Nanobody design against a YlbF family regulator

The target was a YlbF family regulator from an Anaerolineae bacterium.

Target sequence: MYIFMGDHIEESIATKENTKDVFRAGRALGEVLVDTPIYQEFLSALKAINSDPEIQRIAAQMRSHQSALQMGIDGQKHQDELNRLQAELEALPIVQDYRQAEMKALDLFRSLDDFISQAIGFPFAHNAHRSGCSCGG

Starting nanobody, numbered sequentially along the chain: EVQLQASGGGLVQPGGSLRLSCAASGIYVRFATMSWYRQAPGKQREVVATINIDGDTNYQDSVEGRFTISRDMAKNTVYLQMNSLKPEDTAVYFCNAERIVPGYQNYWGQGTQVTVSS

The predicted pose of the binder on its target:
């Protein structure tokens, strides 16, 4: 607790609870982000892909070919089919709709990273990246 | 790079329980269909349990009521709780992540051995 001291110099000293405030703000940011139309449209598009009957049919075929590759049966033939099915999947309008929604969500996230980075004078998301070293596991 | 680290296997008696864990990195379990598969000696790998991005679950008939798949999004980990274990549950268990976008991708963890024996 800090009592008035005239020049407010001692009030400029951060309280020891500032770290808790940072974590609280981060959680609140996440909650706001989840409720945005951009995020909800992205999640809705992803759910639509995962429940679409044509997508499920294509995915089942791709799983079958991958299983055959594991068994060492006609490897080139199955890889060719996986490539064809991949192209078929990517051409579907529902997948293209997903890509547009994903792009908007990523743009929002990048903008937030830019705002945070600018405010602290230091690249935020890049420097918050956890080490990829397996020894850290 | 996507990595799936499966653990929690072991030797148990019939009727016992085990919990398998699959810690994911390079992919978020929230945005993938996560599955547990198993492969018994001399048999083909078969799906045991699946949890979709909506949280909906599906189980192989032989394990329904005994096994429960779940996920912890904060830890980016998927679990398989195996209760009332039977000798026929003996297998190597694999965790799998399937993502349809941005293109079809399918990732496998290393297996963990589950042995149910008297």
């Amino acid at each position: 607790m800090y009592i008035f001291m005239g020049d407010h110099i001692e009030e400029s000293i951060a309280t020891k609870e500032n770290t808790k405030d940072v974590f609280r703000a981060g959680r609140a940011l996440g909650e706001v982000l989840v409720d945005t139309p951009i995020y909800q449209e992205f999640l809705s598009a992803l759910k639509a892909i995962n429940s679409d009957p044509e997508i499920q049919r294509i995915a089942a075929q791709m799983r079958s070919h991958q299983s055959a590759l594991q068994m060492g049966i006609d490897g080139q033939k199955h890889q060719d089919e996986l490539n064809r099915l991949q192209a078929e999947l990517e051409a579907l309008p529902i997948v293209q709709d997903y890509r547009q929604a994903e792009m908007k969500a990523l743009d929002l996230f990048r903008s937030l990273d830019d705002f945070i980075s600018q405010a602290i004078g230091f690249p935020f998301a890049h420097n918050a990246h956890r080490s990829g070293c397996s020894c850290g596991g | 790079e996507v990595q799936l680290q499966a653990s929690g296997g072991g030797l148990v008696q019939p009727g016992g329980s085990l919990r398998l864990s699959c810690a994911a990195s390079g992919i978020y379990v929230r945005f993938a269909t996560m599955s547990w598969y198993r492969q018994a000696p001399g048999k083909q790998r078969e799906v045991v349990a699946t949890i979709n991005i909506d949280g909906d679950t599906n189980y192989q008939d032989s394990v329904e009521g005994r096994f429960t798949i779940s996920r912890d999004m904060a830890k980016n980990t998927v679990y398989l709780q195996m209760n009332s274990l039977k000798p026929e549950d003996t297998a190597v268990y694999f965790c799998n992540a399937e993502r349809i976008v941005p293109g079809y991708q399918n990732y496998w963890g290393q297996g963990t051995q589950v042995t149910v024996s008297s």

All structures and binding outcomes described here were computed predictions, not measurements.

The first mutant carried D54->W in CDR2. With this edit, the modelled complex seemed more loosely bound than the starting design, which remained the template, meaning the best design so far. D54 had rested against target K47, where a small acidic side chain suits a lysine. The tryptophan could not be placed reliably, so its bulk is only a possible explanation.

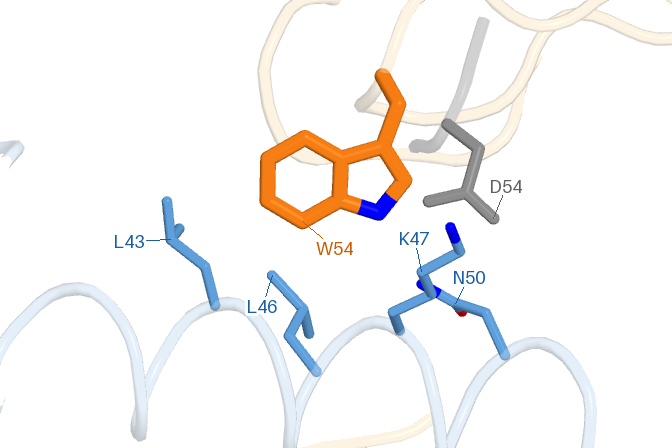
D54->W near target L43, L46, K47 and N50, with the old side chain gray, the new one orange and target residues blue. Only one of the repeated predictions is pictured each time, with dashes for its possible hydrogen bonds; the text counts only contacts that most of the models share.

G103->P, in CDR3, was predicted to be indistinguishable from the template and was not kept. Glycine and proline both only grazed target Q86 and R99. The neighbouring binder residue P102 gained contact with target L89, E90 and V95, while binder I100 lost L89. Stiffening the loop apparently redistributed its packing without improving it.

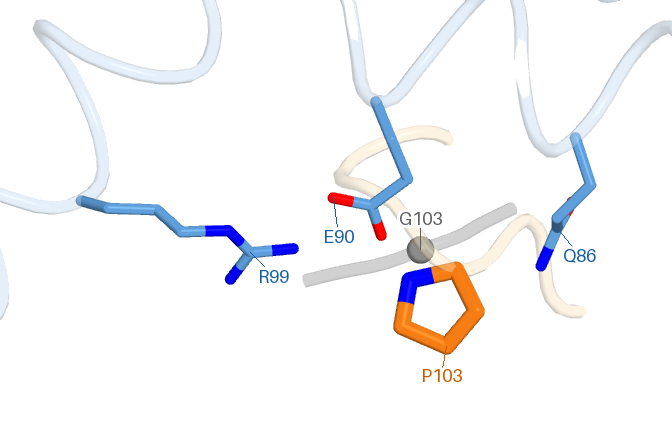
G103->P beside target Q86, E90 and R99.

For the I53->V mutant, in CDR2, expected binding was on par with the template's. Isoleucine had lain against target L46, K47 and N50. Valine, one carbon smaller, retained L46 and N50 but let go of K47. Elsewhere, binder R99 gained a hydrogen bond to target Y98 and a salt bridge with E102, binder V101 reached target V95, and binder I100 lost target I49. These shifts may have cancelled out, and I53 stayed.

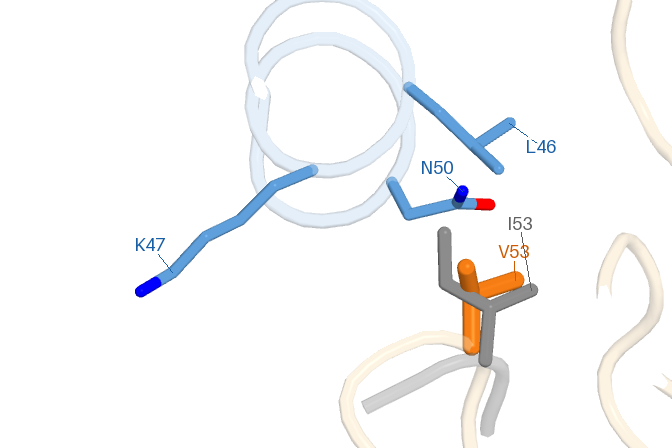
I53->V beside target L46, K47 and N50.

For this binder, N106->L in CDR3 was predicted to help binding. Asparagine had scarcely reached target R63 and Q66, whereas leucine settled against both. Arginine and glutamine have polar tips but hydrocarbon stems, which probably offered the leucine a nonpolar surface to cover. This mutant became the template.

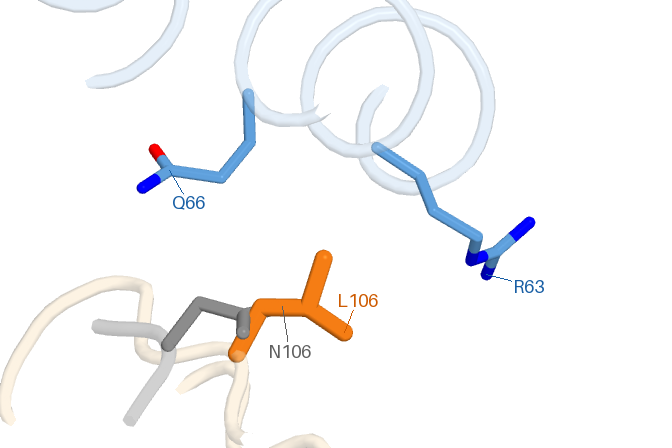
N106->L beside target R63 and Q66.

In the E98->M mutant, predicted recognition of the target was far poorer. E98, in CDR3, had formed a salt bridge with target R63, and the methionine had no dependable placement. Methionine has a similar reach to glutamate but no charge, which points to the lost ion pair as the cause. The edit was discarded.

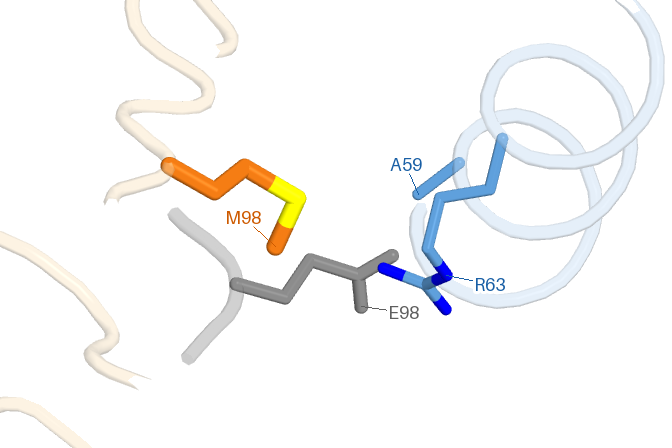
E98->M near target A59 and R63.

With F31->L in CDR1, the modelled complex seemed just as tightly bound. Both side chains leaned on target L46, suggesting that this hydrophobic contact did not require an aromatic ring. The template was unchanged.

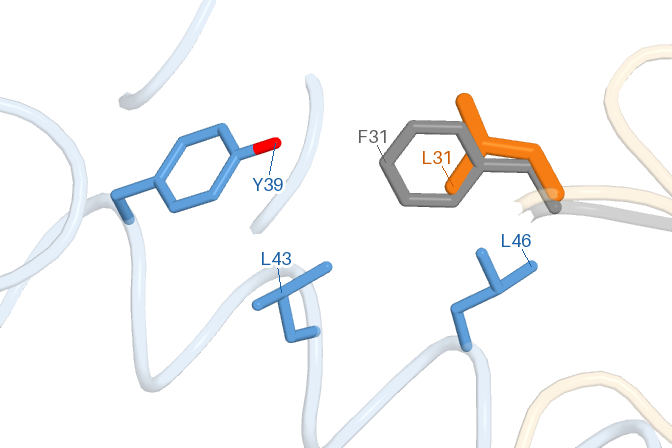
F31->L near target Y39, L43 and L46.

The paired CDR3 edits I100->M and V101->Y gave a complex predicted to be much looser than the template, and both were dropped. I100 had nestled among target I49, I55, A59 and L89, while V101 had met target I49 and Y98. Neither replacement could be positioned with confidence. This hydrophobic patch may prefer compact, branched side chains to longer or bulkier ones, but the effects of the two edits could not be separated.

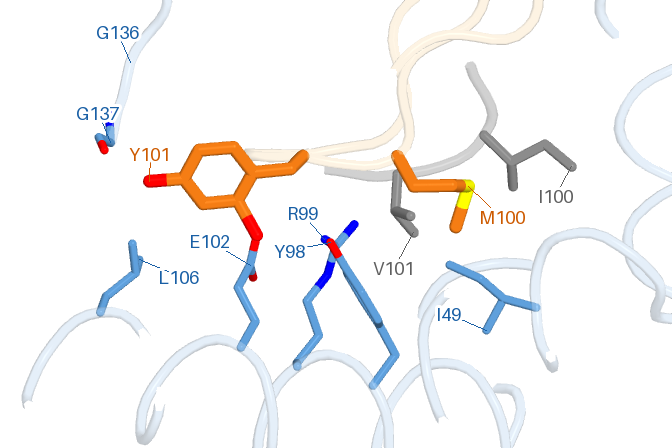
I100->M and V101->Y with target residues including I49, Y98, R99 and E102.

For the mutant combining F31->W and E98->G, binding was expected to be far weaker than the template's. F31 had contacted target L46 and E98 had paired with target R63, but where the new residues sat was uncertain. Losing the glutamate could account for the result, as it had been costly before, although the large tryptophan may have contributed. Neither edit was kept.

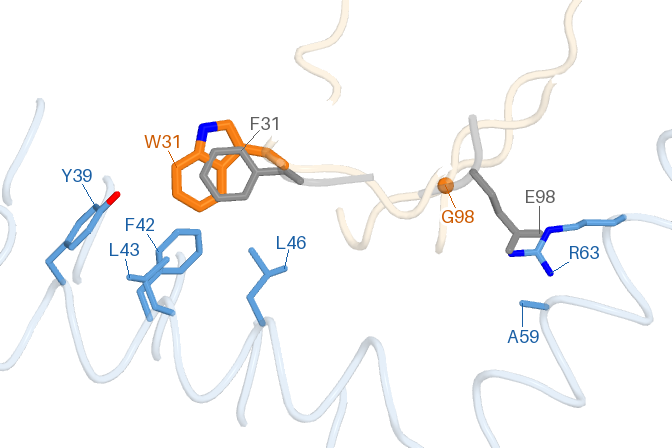
F31->W and E98->G with target Y39, F42, L43, L46, A59 and R63.

G103->R was predicted to strengthen binding, and it joined L106 in the template. Glycine had only brushed target Q86, and arginine lightly touched both Q86 and E90. A positive charge near the acidic E90 is plausibly favorable, though contacts this faint did not establish the reason.

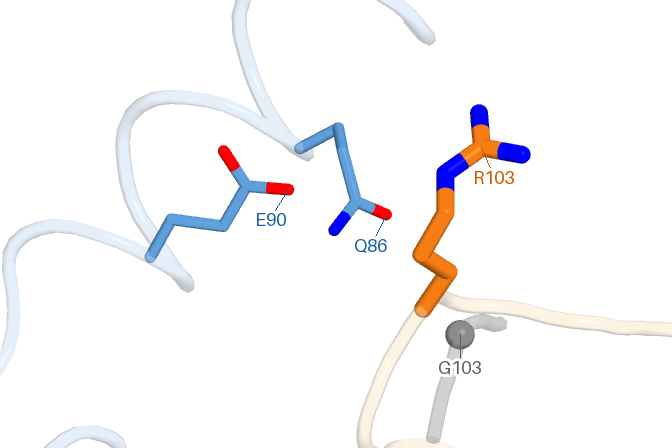
G103->R beside target Q86 and E90.

In the Y104->R mutant, computed recognition of the target was much poorer. This CDR3 tyrosine had lain against target M62 and R63, with a backbone hydrogen bond to Q86. Arginine found no well-defined position. Removing a broad ring and bringing a positive charge close to target R63 could both have hurt, and Y104 was retained.

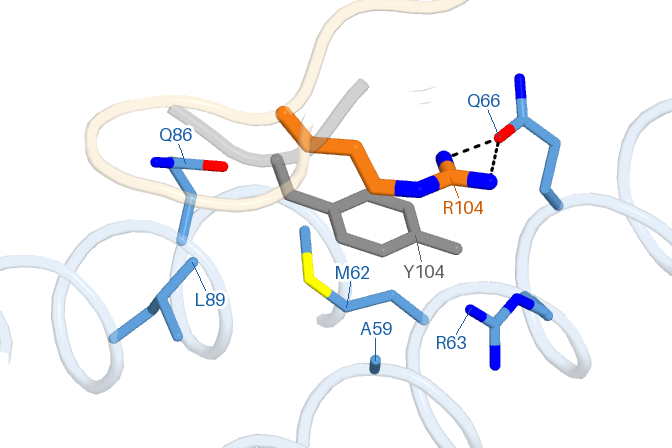
Y104->R among target A59, M62, R63, Q66, Q86 and L89.

With R30->K in CDR1 and L106->I together, the modelled complex seemed more loosely bound. R30 had skimmed target Y39 and L43, while lysine made no lasting contact. Isoleucine still met target R63 and Q66, but binder I100 lost target A59, and the binder's framework residue W108 lost its hydrogen bond to target Q70. Branching nearer the backbone at position 106 might have shifted the loop, although neither edit was tested alone. Both were rejected.

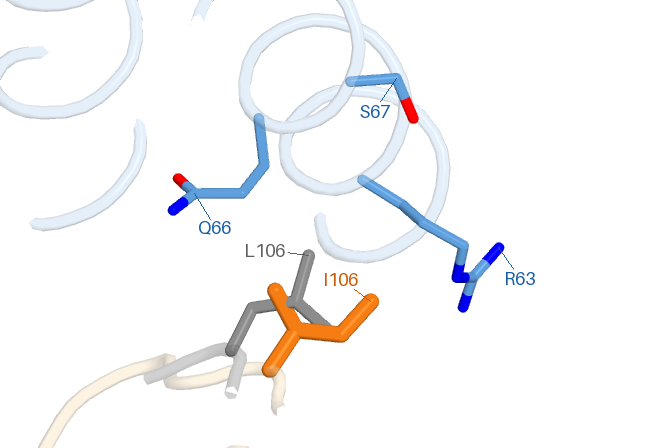
L106->I beside target R63, Q66 and S67.

I53->V, tried again on the updated template, was predicted to make no clear difference and was left out. As before, valine held target L46 and N50 and gave up K47. Binder Y28 picked up target C135, while binder I100 lost target I49 and binder L106 lost target R63. Either branched residue appeared adequate at position 53.

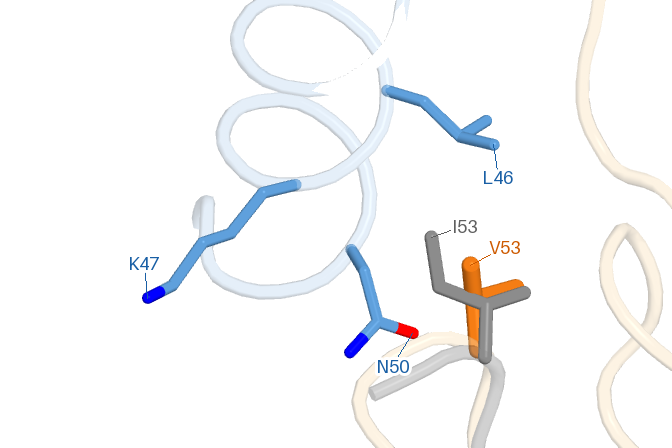
I53->V with target L46, K47 and N50.

For the mutant with R30->K and F31->G, expected binding matched the template's. Neither new residue held a stable contact, so R30's light touch on target Y39 and L43 vanished along with F31's packing against F42, L43 and L46. Binder I53 also lost target N50, while binder P102 gained a backbone hydrogen bond to target Q86. This part of CDR1 may have contributed little, or the new bond may have compensated. The template stayed as it was.

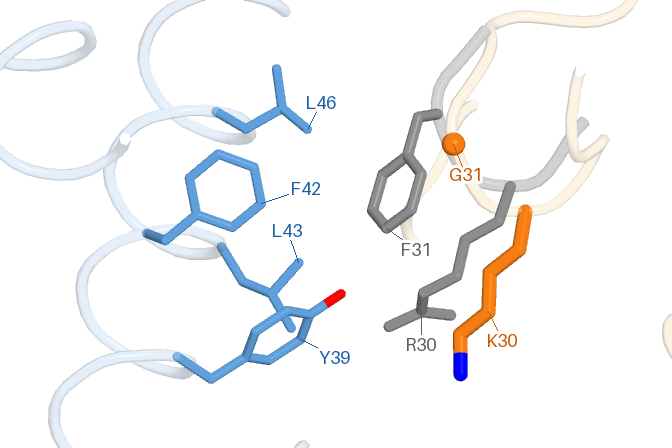
R30->K and F31->G near target Y39, F42, L43 and L46.

For this binder, E98->V was predicted to hinder binding severely. Glutamate had formed a salt bridge with target R63, which the short, uncharged valine hardly reached, and binder I53 also lost its contact with target K47. Methionine, glycine and valine differ in size and shape, yet every mutant carrying one of them here fared far worse, suggesting that the negative charge was what mattered. The template kept E98.

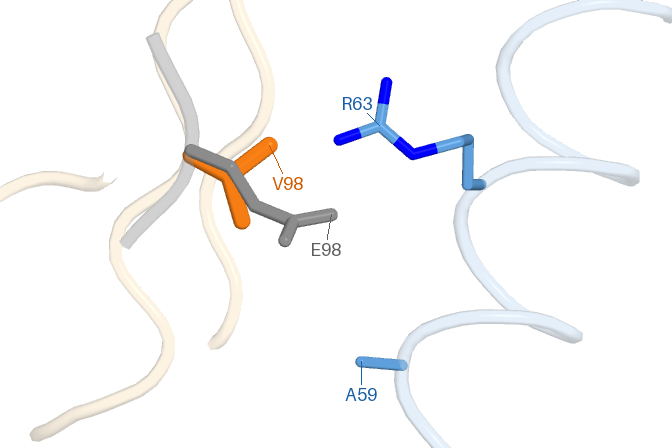
E98->V near target A59 and R63.

T33->G, in CDR1, was neutral for predicted binding and was not adopted. Threonine had made only glancing contact with target N50, so there was probably little to lose when glycine gave that up. The backbone hydrogen bond between binder P102 and target Q86 appeared again in this mutant.

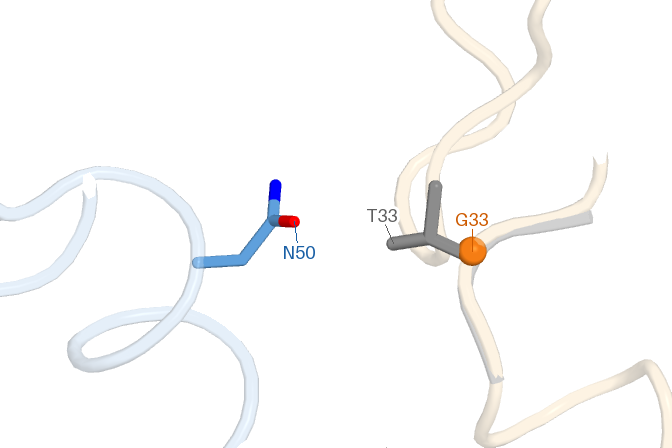
T33->G near target N50.

In the mutant pairing F31->L with R99->K in CDR3, predicted recognition of the target was better. Leucine kept target L46 but not the phenylalanine's contacts with F42 and L43. Binder R99 had just grazed target Y98, and lysine made no consistent contact. Binder P102 gained its backbone hydrogen bond to target Q86, but that had also happened in neutral mutants, so the contacts did not explain the gain. F31->L alone had been neutral on an earlier template, and R99->K was not isolated. Both edits entered the template.

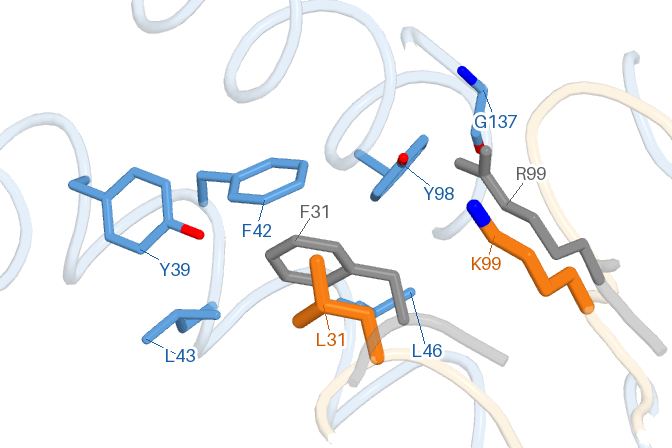
F31->L and R99->K with target residues including Y39, F42, L43, L46 and Y98.

With T33->V and D54->N, the modelled complex seemed as tightly bound as the template. In that template, T33 formed a hydrogen bond to target N50, which valine, lacking a hydroxyl, only brushed. Asparagine preserved the aspartate's contact with target K47 and added a hydrogen bond to S51. The polar gain may have offset the polar loss, and neither edit was carried forward.

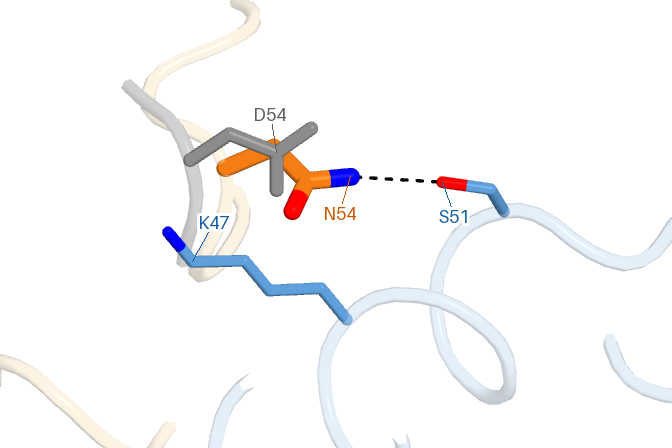
D54->N beside target K47 and S51.

The best design overall carried F31->L, R99->K, G103->R and N106->L. It was predicted to bind far better than the starting nanobody, with moderate confidence in the modelled interface.

Final sequence: EVQLQASGGGLVQPGGSLRLSCAASGIYVRLATMSWYRQAPGKQREVVATINIDGDTNYQDSVEGRFTISRDMAKNTVYLQMNSLKPEDTAVYFCNAEKIVPRYQLYWGQGTQVTVSS

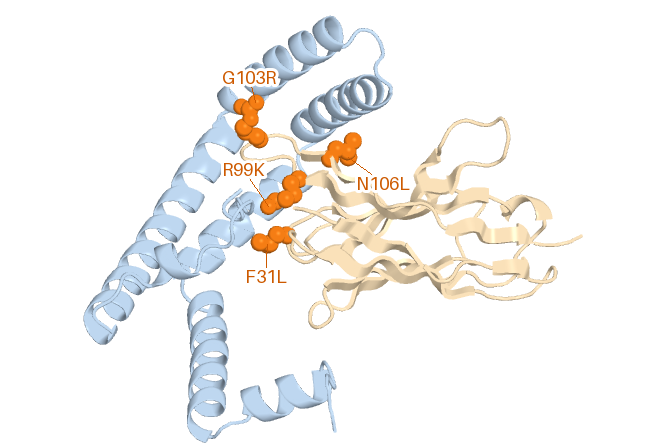
The final complex, with the target pale blue, the binder pale orange and side chains that differ from the start as orange spheres.

Against this target, the predictions favored an interface carried mainly by the binder's CDR3. They favored glutamate at 98 to pair with target R63, compact hydrophobic residues at 100 and 101 for the patch around target I49, and tyrosine at 104 against target M62 and R63. Leucine at 106 suited target R63 and Q66, and arginine at 103 formed a salt bridge with target E90 in the final model. Binder positions 31, 33 and 53 tolerated smaller side chains. The predictions argued against removing the charge at 98, placing arginine at 104 or tryptophan at 54, and lengthening the side chains at 100 and 101 together.